# A helical minibinder against flagellar FliJ

The target is the flagellar protein FliJ from Pseudomonadota, and the binder is an 87-residue minibinder.

Target sequence: MKKQDTLLRLRRFRVDELKRRMGTIEGMRADVEHKLADLDESVARERQRAGDTDIGRLAFPSFLKSIEIRRDKLKDTLRDIERERAACQEELTEAFQELKSLEFAQEQQEKRLAEIEARRSQSRLDEMALVRHLRKHALRNTA

Starting design: MRRVIRRGLRLLGRLRREARSYGDGPRSRAEVKRLRDAVVDEAADRAIAKAAEPLSPREEELVREFLREAGRVIVDRVRFAKLRRRA

Co-folded model of the target and the binder:
């Protein structure tokens, strides 16, 4: 009984750990998306500034190149975050299925034990009826 | 059984270092999972074999389940640390 509860707790712990990890992965995704948005805002500001002066207009293409390199790196990181999210989701689905399978197995075992107890109670009642019957008459027995 | 689990956890110590040496691609992921499973099985076998009293089949299964979960956590934390540094 306690050992089965321990395995159930272990399976629940695994599901909870994976859920927690999914939350952290979503936070990392949000952080990278904010960095990408910040880069887009920087381009908009620098495009405005570039229109204001001749020096700004000359420097703008070099600025854009540096932004594109940074954007590509962030997109690569975002791709890796999504890969990890997908892997974590697969593990979570599997872990949840394992937990539900164990819960179902425990429910079936409890039903079998309840059926055994019910049969034992009925057998005691049948024995009492048989003893009473043998003092008088015959008794019908059921399996 | 607490001592057997503790011994098994100690034997998993090398997994952290070995998992760090792998890349992040799908093939490396599969290789790390195979490494994890092999290290966990070996640690479980050795820890169970050194138990002061023989474990029942149920106790052995529980030890293996704990060590499997510990191995999963170790590998996941290594991968997660690498990802966090890039983010």
């Amino acid at each position: 009984m306690k050992k089965q509860d321990t395995l159930l707790r272990l399976r629940r712990f695994r599901v909870d750990e994976l859920k927690r990890r999914m939350g952290t992965i979503e936070g990392m995704r949000a952080d990278v998306e904010h960095k990408l948005a910040d880069l887009d805002e920087s381009v908009a500001r620098e495009r405005q500034r570039a229109g204001d002066t001749d020096i700004g207009r000359l420097a703008f293409p070099s600025f854009l190149k540096s932004i594109e390199i940074r954007r590509d790196k962030l997109k690569d990181t975002l791709r890796d975050i999504e890969r990890e999210r997908a892997a974590c989701q697969e593990e979570l689905t599997e872990a949840f299925q394992e937990l539900k399978s164990l819960e179902f197995a425990q429910e079936q075992q409890e039903k079998r034990l309840a059926e055994i107890e019910a049969r034992r109670s009925q057998s005691r009642l049948d024995e009492m009826a048989l003893v009473r019957h043998l003092r008088k008459h015959a008794l019908r027995n059921t399996a | 059984m607490r001592r057997v689990i503790r011994r098994g956890l100690r034997l998993l110590g090398r997994l952290r270092r070995e998992a760090r040496s792998y890349g992040d691609g799908p093939r490396s992921r599969a290789e790390v999972k195979r490494l994890r499973d092999a290290v966990v099985d070996e640690a479980a076998d050795r820890a169970i074999a050194k138990a002061a009293e023989p474990l029942s089949p149920r106790e052995e299964e529980l030890v293996r389940e704990f060590l499997r979960e510990a191995g999963r956590v170790i590998v996941d934390r290594v991968r997660f640390a690498k990802l966090r540094r890039r983010a």

Every structure and binding outcome here is a computational estimate, and none has been measured.

The binder lays its third helix along a helical face of FliJ. At one end, its Leu62 and Phe66 rest against target Thr6, with Phe66 also reaching target Leu10. At the other, its Phe80, Leu83 and Ala87 gather around target Met28. Salt bridges run along the interface, including one from Arg29 in the binder's second helix. Each design below is made from the best so far, called the parent, and compared with it.

## Along the third helix

Q: Binder Arg79 forms a salt bridge with target Glu84. Hypothetically, would R79N make this binder worse at binding the target or better?

A: Worse, by prediction, so the parent stays. The design cannot be placed reliably on the target. Asparagine is shorter and uncharged, and this parent may depend on the salt bridge.

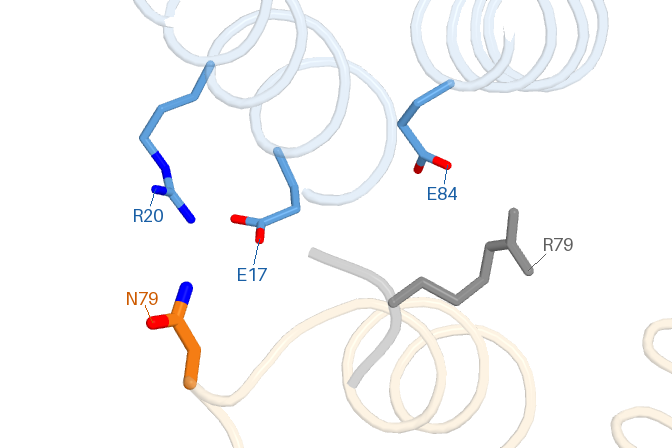
R79N laid onto the parent's pose near target Glu17, Arg20 and Glu84, with the old side chain grey, the new one orange and target residues blue. These views use one predicted model apiece and draw its polar contacts as dashes; only those that persist from model to model count as bonds in the text.

Q: Binder Arg86 pairs with target Asp80, while the terminal Ala87 touches target Met28 and makes a backbone hydrogen bond to target Lys35. What do R86F and A87L do to binding?

A: They weaken predicted binding and are dropped. With no dependable pose, the new contacts are unknown, and neither substitution can be blamed alone.

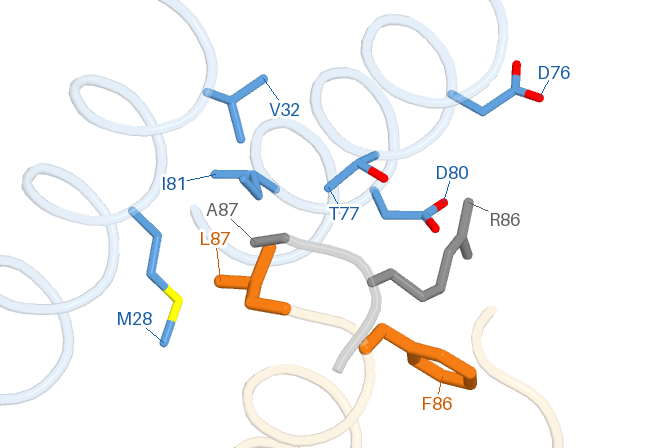
R86F and A87L near target Met28, Val32, Thr77 and Asp80.

Q: Binder Phe66 lies against target Thr6 and Leu10, and binder Arg79 pairs with target Glu84. What's the binding outcome of F66P with R79Q?

A: A large predicted reduction, and the parent stands. The pose is uncertain. Proline lacks the backbone NH that a helix uses for hydrogen bonding, so it may distort the binding helix while glutamine removes a charge.

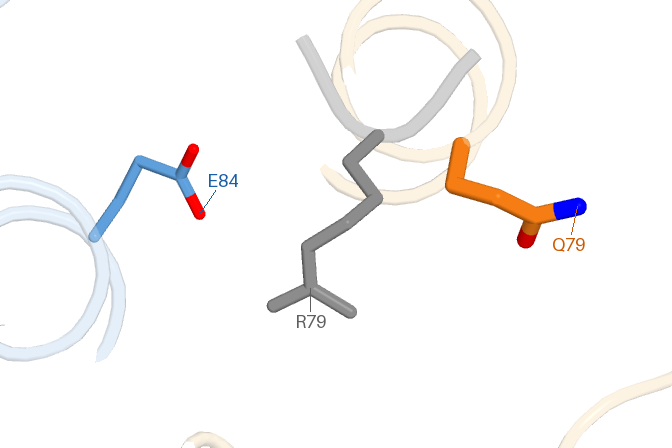
R79Q laid onto the parent's pose beside target Glu84.

Q: Binder Glu59 forms a salt bridge with target Lys3, and binder Arg72 lies against the like-charged target Arg14. Do E59K and R72W favour binding or disfavour it?

A: They disfavour it in the model and are not kept. No trustworthy pose emerges. Lysine could repel target Lys3, or tryptophan could fit poorly, but their effects cannot be separated.

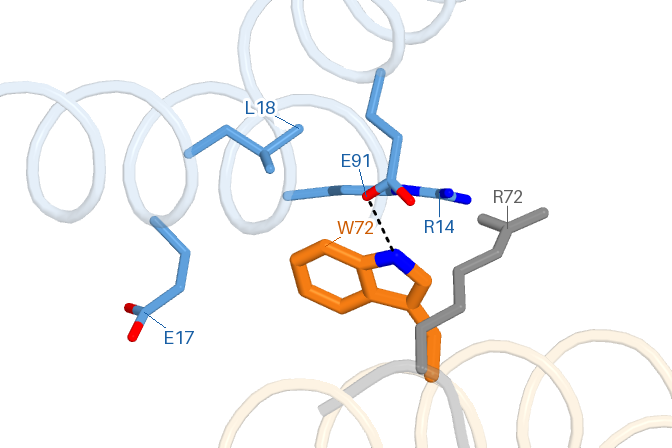
R72W among target Arg14, Glu17, Leu18 and Glu91.

Q: Binder Phe66 covers target Thr6 and Leu10, whereas binder Arg84 only grazes target Thr24 and Met28. Hypothetically, would F66Q with R84M make binding worse or better?

A: Worse, as computed, leaving the parent in place. The new contacts cannot be read with confidence. Replacing an aromatic ring with a polar amide may cost hydrophobic contact, though R84M could also contribute.

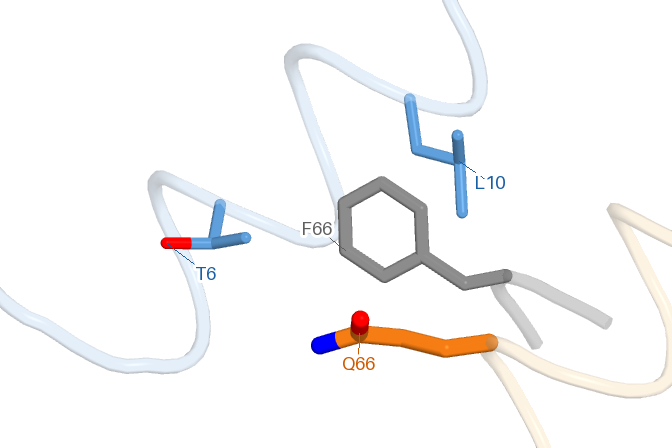
F66Q beside target Thr6 and Leu10.

## The patches around target Met28 and Leu7

Q: Binder Ala87, just beyond the third helix, touches target Met28 and makes a backbone hydrogen bond to target Lys35. What does A87I do to binding?

A: It greatly strengthens predicted binding, and this design becomes the parent. Ile87 contacts target Met28, Asp31, Val32 and Lys35. Its larger, branched side chain probably covers nonpolar surface that alanine leaves exposed. Other contacts adjust too, with binder Val73 reaching target Glu17 and binder Arg84 settling against target Met28.

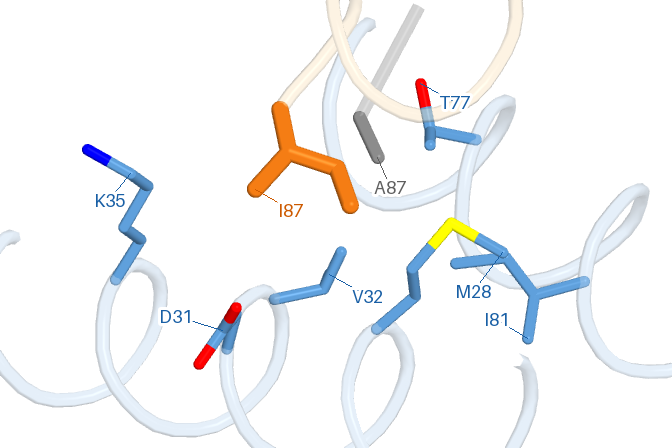
A87I among target Met28, Asp31, Val32 and Lys35.

Q: Binder Asp76 pairs with target Arg21, and binder Phe80, a helical turn away, contacts target Arg21, Ile25, Met28 and Glu84. What's the binding outcome of D76P with F80Y?

A: A large computed reduction, so the pair is dropped. The binder shifts, Pro76 makes no lasting contact, and Tyr80 keeps target Ile25, Met28 and Glu84 but loses target Arg21. A proline disturbing the helix is a plausible cause, though this design alone cannot establish that.

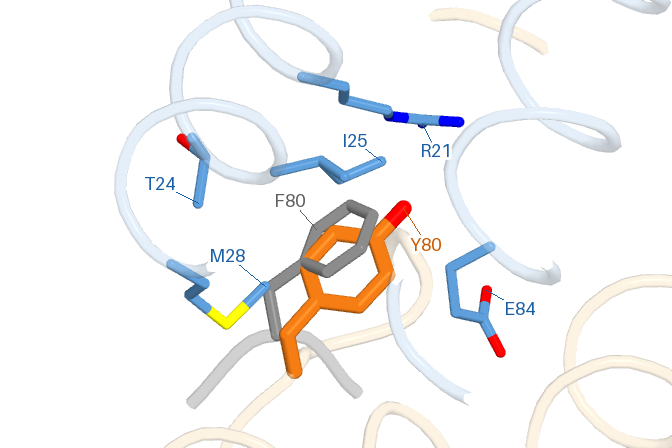
F80Y, from the paired substitution, near target Arg21, Ile25, Met28 and Glu84.

Q: Binder Leu62, early in the third helix, sits against target Lys3 and Leu7. Does L62W favour binding or disfavour it?

A: It strongly disfavours it, by prediction, and the parent stays. Trp62 touches target Lys3, Thr6 and Leu7 and hydrogen bonds to that lysine's backbone. Further along, however, binder Glu69 loses its packing against target Phe13 and Arg14, and binder Val73 leaves target Glu17. The bulky ring may gain local contact at the expense of how the whole helix sits.

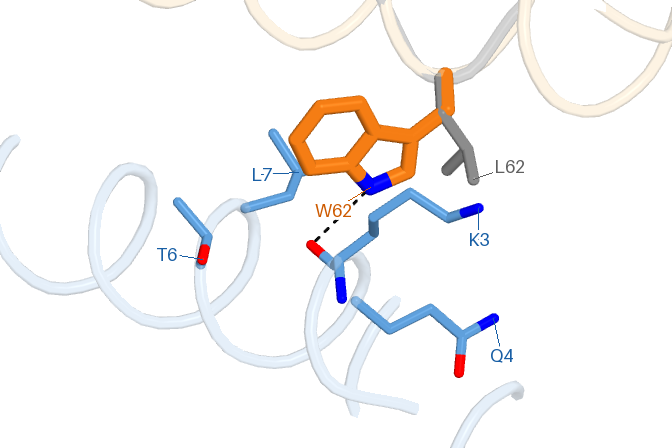
L62W near target Lys3, Thr6 and Leu7, with the parent laid onto the new pose.

Q: Binder Phe66 touches target Leu10, and binder Asp76 forms a salt bridge with target Arg21. Hypothetically, would F66L with D76P make binding worse or better?

A: Far worse in the model, and neither is kept. There is no reliable pose to inspect. Proline may again disrupt the helix, which leaves the effect of leucine unknown.

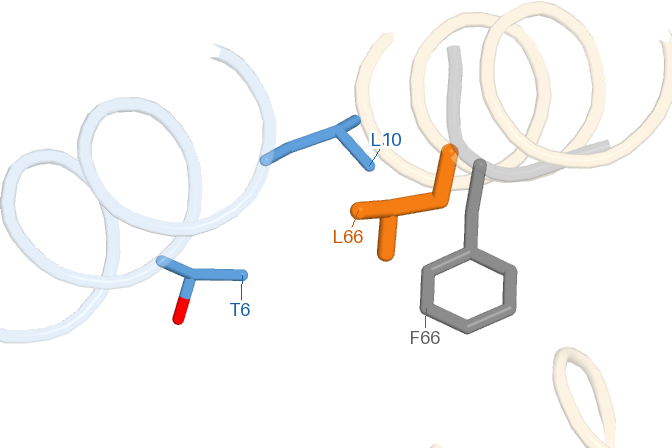
F66L laid onto the parent's pose near target Thr6 and Leu10.

Q: Binder Phe80 rests on target Arg21, Ile25, Met28 and Glu84. What does F80Y alone do to binding?

A: Nothing notable; predicted binding holds steady and the parent remains. Tyr80 keeps target Arg21, Ile25 and Met28, so the ring seems to do much the same job with a hydroxyl attached. This points to proline as the main cause of the loss when F80Y is paired with D76P.

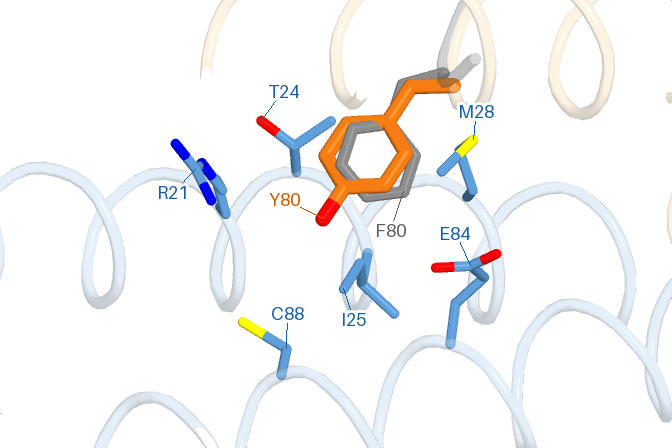
F80Y among target Arg21, Thr24, Ile25 and Met28.

## Target Asp80, Glu84 and Lys3

Q: Binder Leu83 contacts target Met28 and Ile81, while binder Arg86 hydrogen bonds to target Thr77 and pairs with target Asp80. What's the binding outcome of L83W with R86L?

A: No meaningful shift in predicted binding, so the parent stays. The binder repositions, and Leu86 has no consistent partner. Trp83 keeps the leucine's contacts, reaches target Glu84 and hydrogen bonds to target Asp80, perhaps offsetting what the arginine supplied.

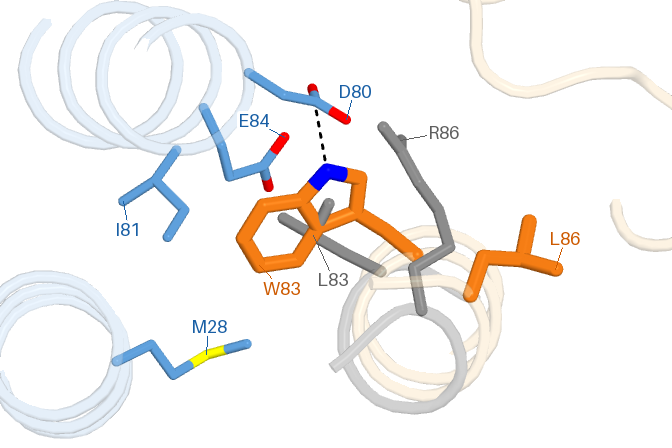
L83W and R86L near target Met28, Asp80, Ile81 and Glu84, with the parent laid onto the new pose.

Q: Binder Asp24, in a loop, has no stable contact with the target, and binder Arg58, in the third helix, only brushes target Gln4. Do D24F and R58D favour binding or disfavour it?

A: They favour it, as computed, and both pass into the new parent. Phe24 lies against target Asp80 and Glu84, while binder Asp58 and Glu61 each gain a salt bridge to target Lys3. Either substitution could be responsible: one replaces a negative charge near an acidic patch with a broad ring, and the other offers a lysine its opposite charge.

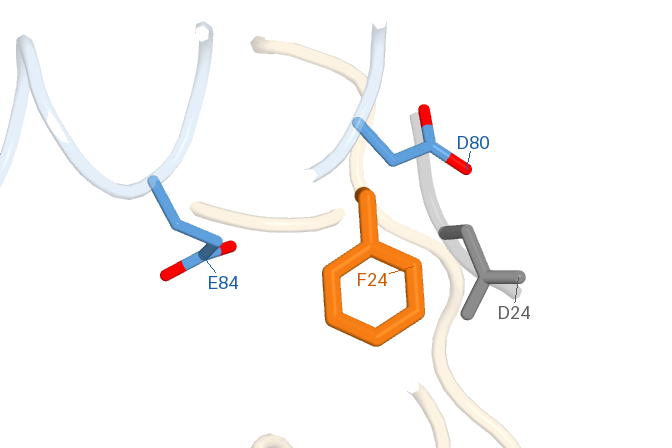
D24F beside target Asp80 and Glu84, with the previous parent laid onto the new pose.

## Charged contacts and the hydrophobic patch

Q: Binder Asp58 and Asp76 form salt bridges with target Lys3 and Arg21, respectively. Hypothetically, would D58E with D76S make binding worse or better?

A: Neither better nor worse, by prediction, and the parent is retained. Glu58 still touches target Lys3, but the bridges from binder positions 58 and 61 disappear. Ser76 touches and hydrogen bonds to target Arg21, suggesting that a small neutral residue can serve here.

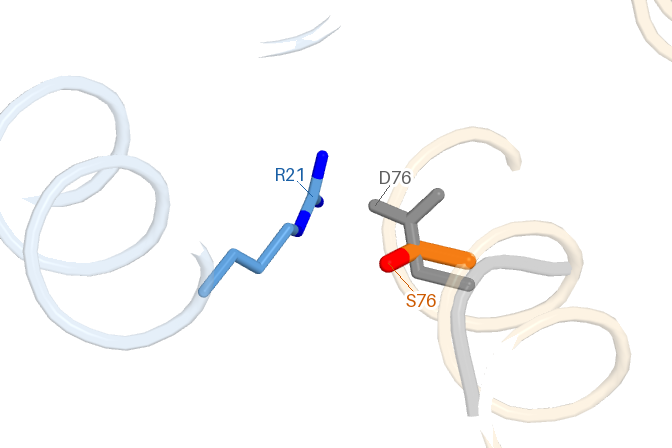
D76S beside target Arg21.

Q: Binder Arg29 pairs with target Glu84 and touches target Ala87, while binder Ile87 contacts target Met28, Asp31, Val32 and Lys35. What do R29K and I87F do to binding?

A: They sharply weaken modelled binding and are discarded. Lys29 loses the salt bridge and only skims target Ala87 and Glu91. Phe87 keeps the isoleucine's partners and adds target Thr77. Lysine may lack arginine's reach, or the ring may fit awkwardly despite its contacts.

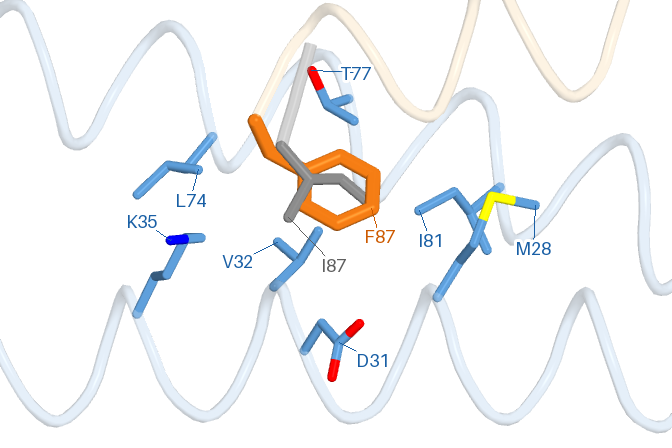
I87F among target Met28, Asp31, Val32, Lys35 and Thr77.

Q: Binder Asp76 forms a salt bridge with target Arg21, and binder Phe80 lies on target Arg21, Thr24, Ile25 and Met28. What's the binding outcome of D76A with F80L?

A: A predicted improvement, making this design the parent. Ala76 still touches target Arg21 without the bridge, and Leu80 keeps the ring's partners. Binder Glu69 gains contact with target Leu10 and Phe13, and binder Leu83 with target Asp80. Alanine and leucine both suit helices and may seat this one more snugly, but neither can take sole credit.

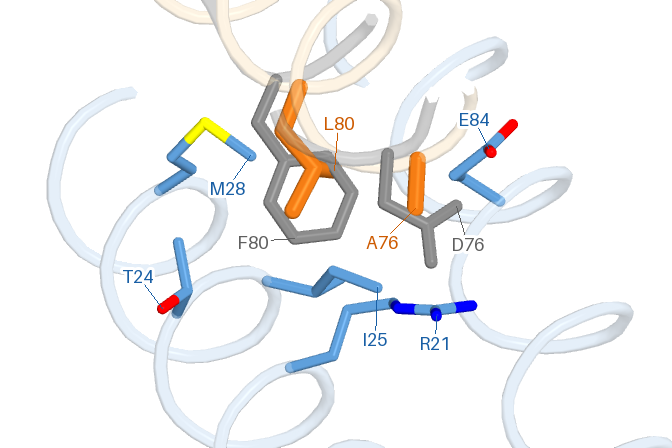
D76A and F80L near target Arg21, Thr24, Ile25 and Met28.

Q: Binder Arg72 presses against target Arg14 despite their shared positive charge. Does R72M favour binding or disfavour it?

A: Neither, it seems from the prediction, so the parent stays. Met72 keeps the contact without the charge, and binder Phe66 replaces Glu69 against target Leu10. Any repulsion between the arginines appears to cost little.

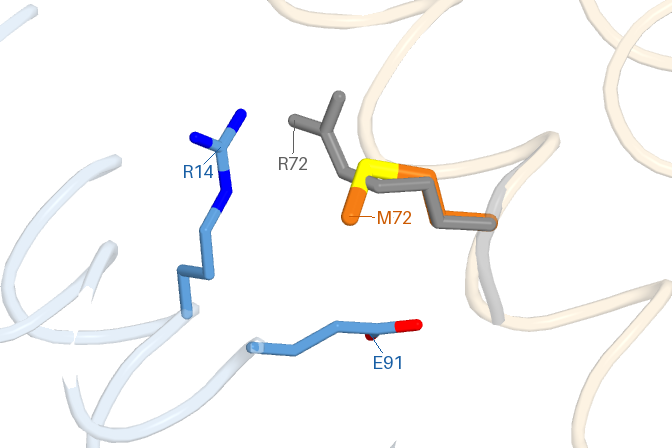
R72M near target Arg14 and Glu91.

Q: Binder Arg84 touches target Met28 and pairs with target Asp31, while binder Ile87 contacts target Met28, Val32 and Lys35. Hypothetically, would R84N with I87V make binding worse or better?

A: Neither, as modelled, and the pair is not carried forward. Asn84 stays against target Met28 without the salt bridge. Val87 retains target Met28 and Val32, along with a backbone hydrogen bond to target Lys35. Valine branches like isoleucine and probably preserves the packing that matters most.

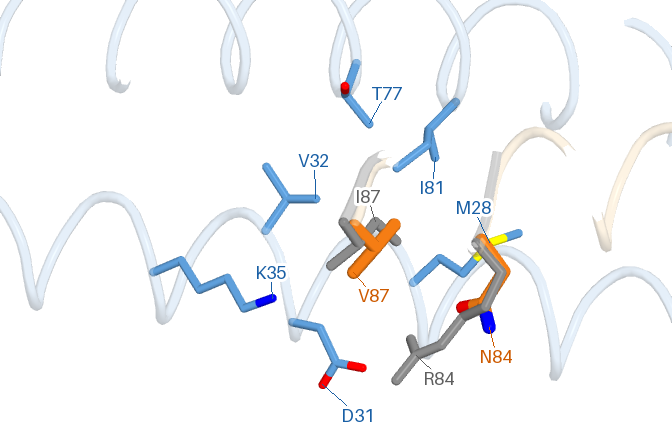
R84N and I87V near target Met28, Asp31, Val32 and Lys35.

## The binder loop beside target Glu84

Q: Binder Phe24 rests against target Asp80 and Glu84. What does F24Y do to binding?

A: Nothing notable; computed binding holds steady and the parent is kept. Tyr24 has the same partners, although binder Leu80 trades target Thr24 and Met28 for target Glu84. The hydroxyl seems to add little to what the ring provides.

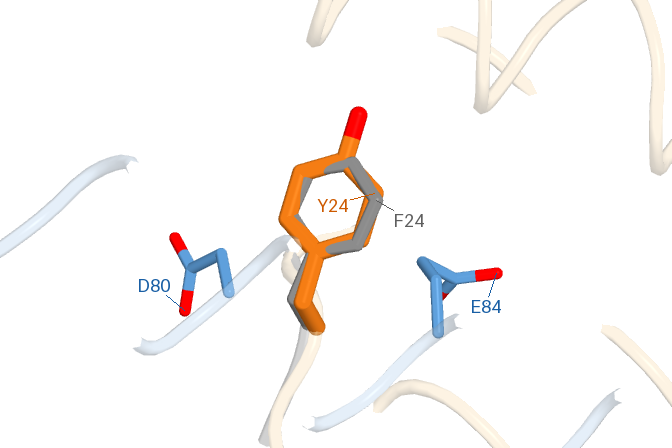
F24Y beside target Asp80 and Glu84.

Q: Binder Gly25 makes glancing contact with target Arg83, and binder Arg79 pairs with target Glu84. What's the binding outcome of G25D with R79S?

A: No meaningful shift is predicted, and the parent stands. Asp25 only brushes target Arg83, Ser79 scarcely reaches target Glu84, and binder Phe24 loses its contact with that glutamate. The Arg79 bridge may matter less here than in the starting design, or Asp25 may compensate in a way the contacts do not show.

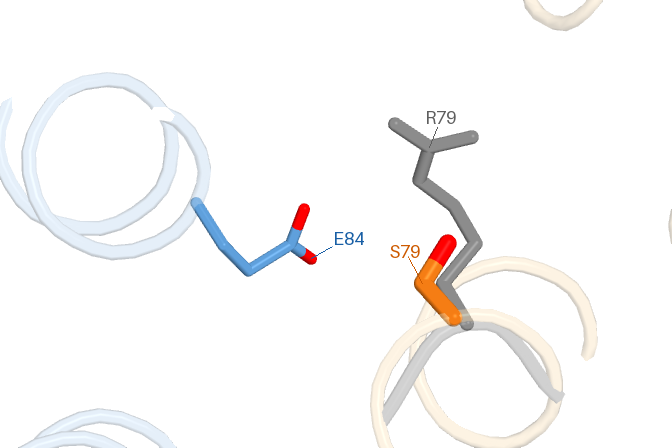
R79S beside target Glu84.

## What FliJ wants from a binder

The best design overall carries A87I, D24F, R58D, D76A and F80L. It is predicted to bind far better than the start, and its interface is modelled with confidence.

Final design: MRRVIRRGLRLLGRLRREARSYGFGPRSRAEVKRLRDAVVDEAADRAIAKAAEPLSPDEEELVREFLREAGRVIVARVRLAKLRRRI

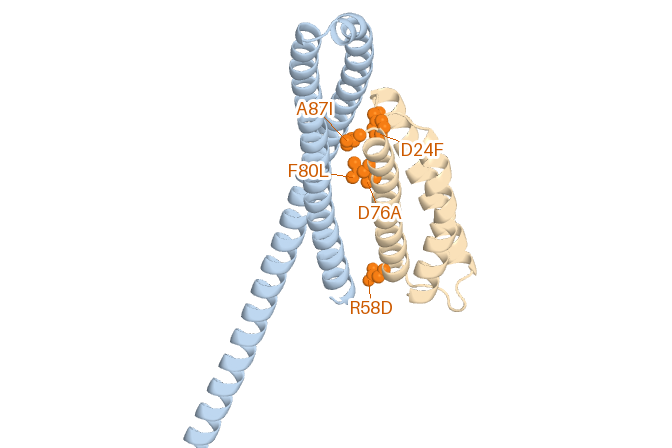
The whole final complex, with the target pale blue, the binder pale orange and the side chains that differ from the start as orange spheres.

The predictions favour an unbroken helix that brings binder positions 80 and 83, with the terminal position 87, onto the hydrophobic surface around target Met28. The clearest gain comes from isoleucine at 87. Valine there is tolerated, while leucine and phenylalanine appear in poorer designs, each alongside another substitution. Binder positions 80 and 83 accept leucine or an aromatic ring, and position 76 can be small and neutral even though it faces target Arg21.

Around this core, the favoured designs place an aromatic residue at binder position 24 against target Asp80 and Glu84, and acidic residues at 58 and 61 near target Lys3. The best also keeps binder Arg29, Arg79 and Arg86 facing that acidic patch, and binder Glu65 and Glu69 paired with target Arg11 and Arg14. Not every salt bridge is needed, and the worth of one may depend on the rest of the interface.

The predictions argue against proline in the binding helix and tryptophan in place of binder Leu62. Less certainly, since the evidence comes from paired substitutions, they also discourage replacing binder Arg29 or Phe66, or putting a positive charge beside target Lys3.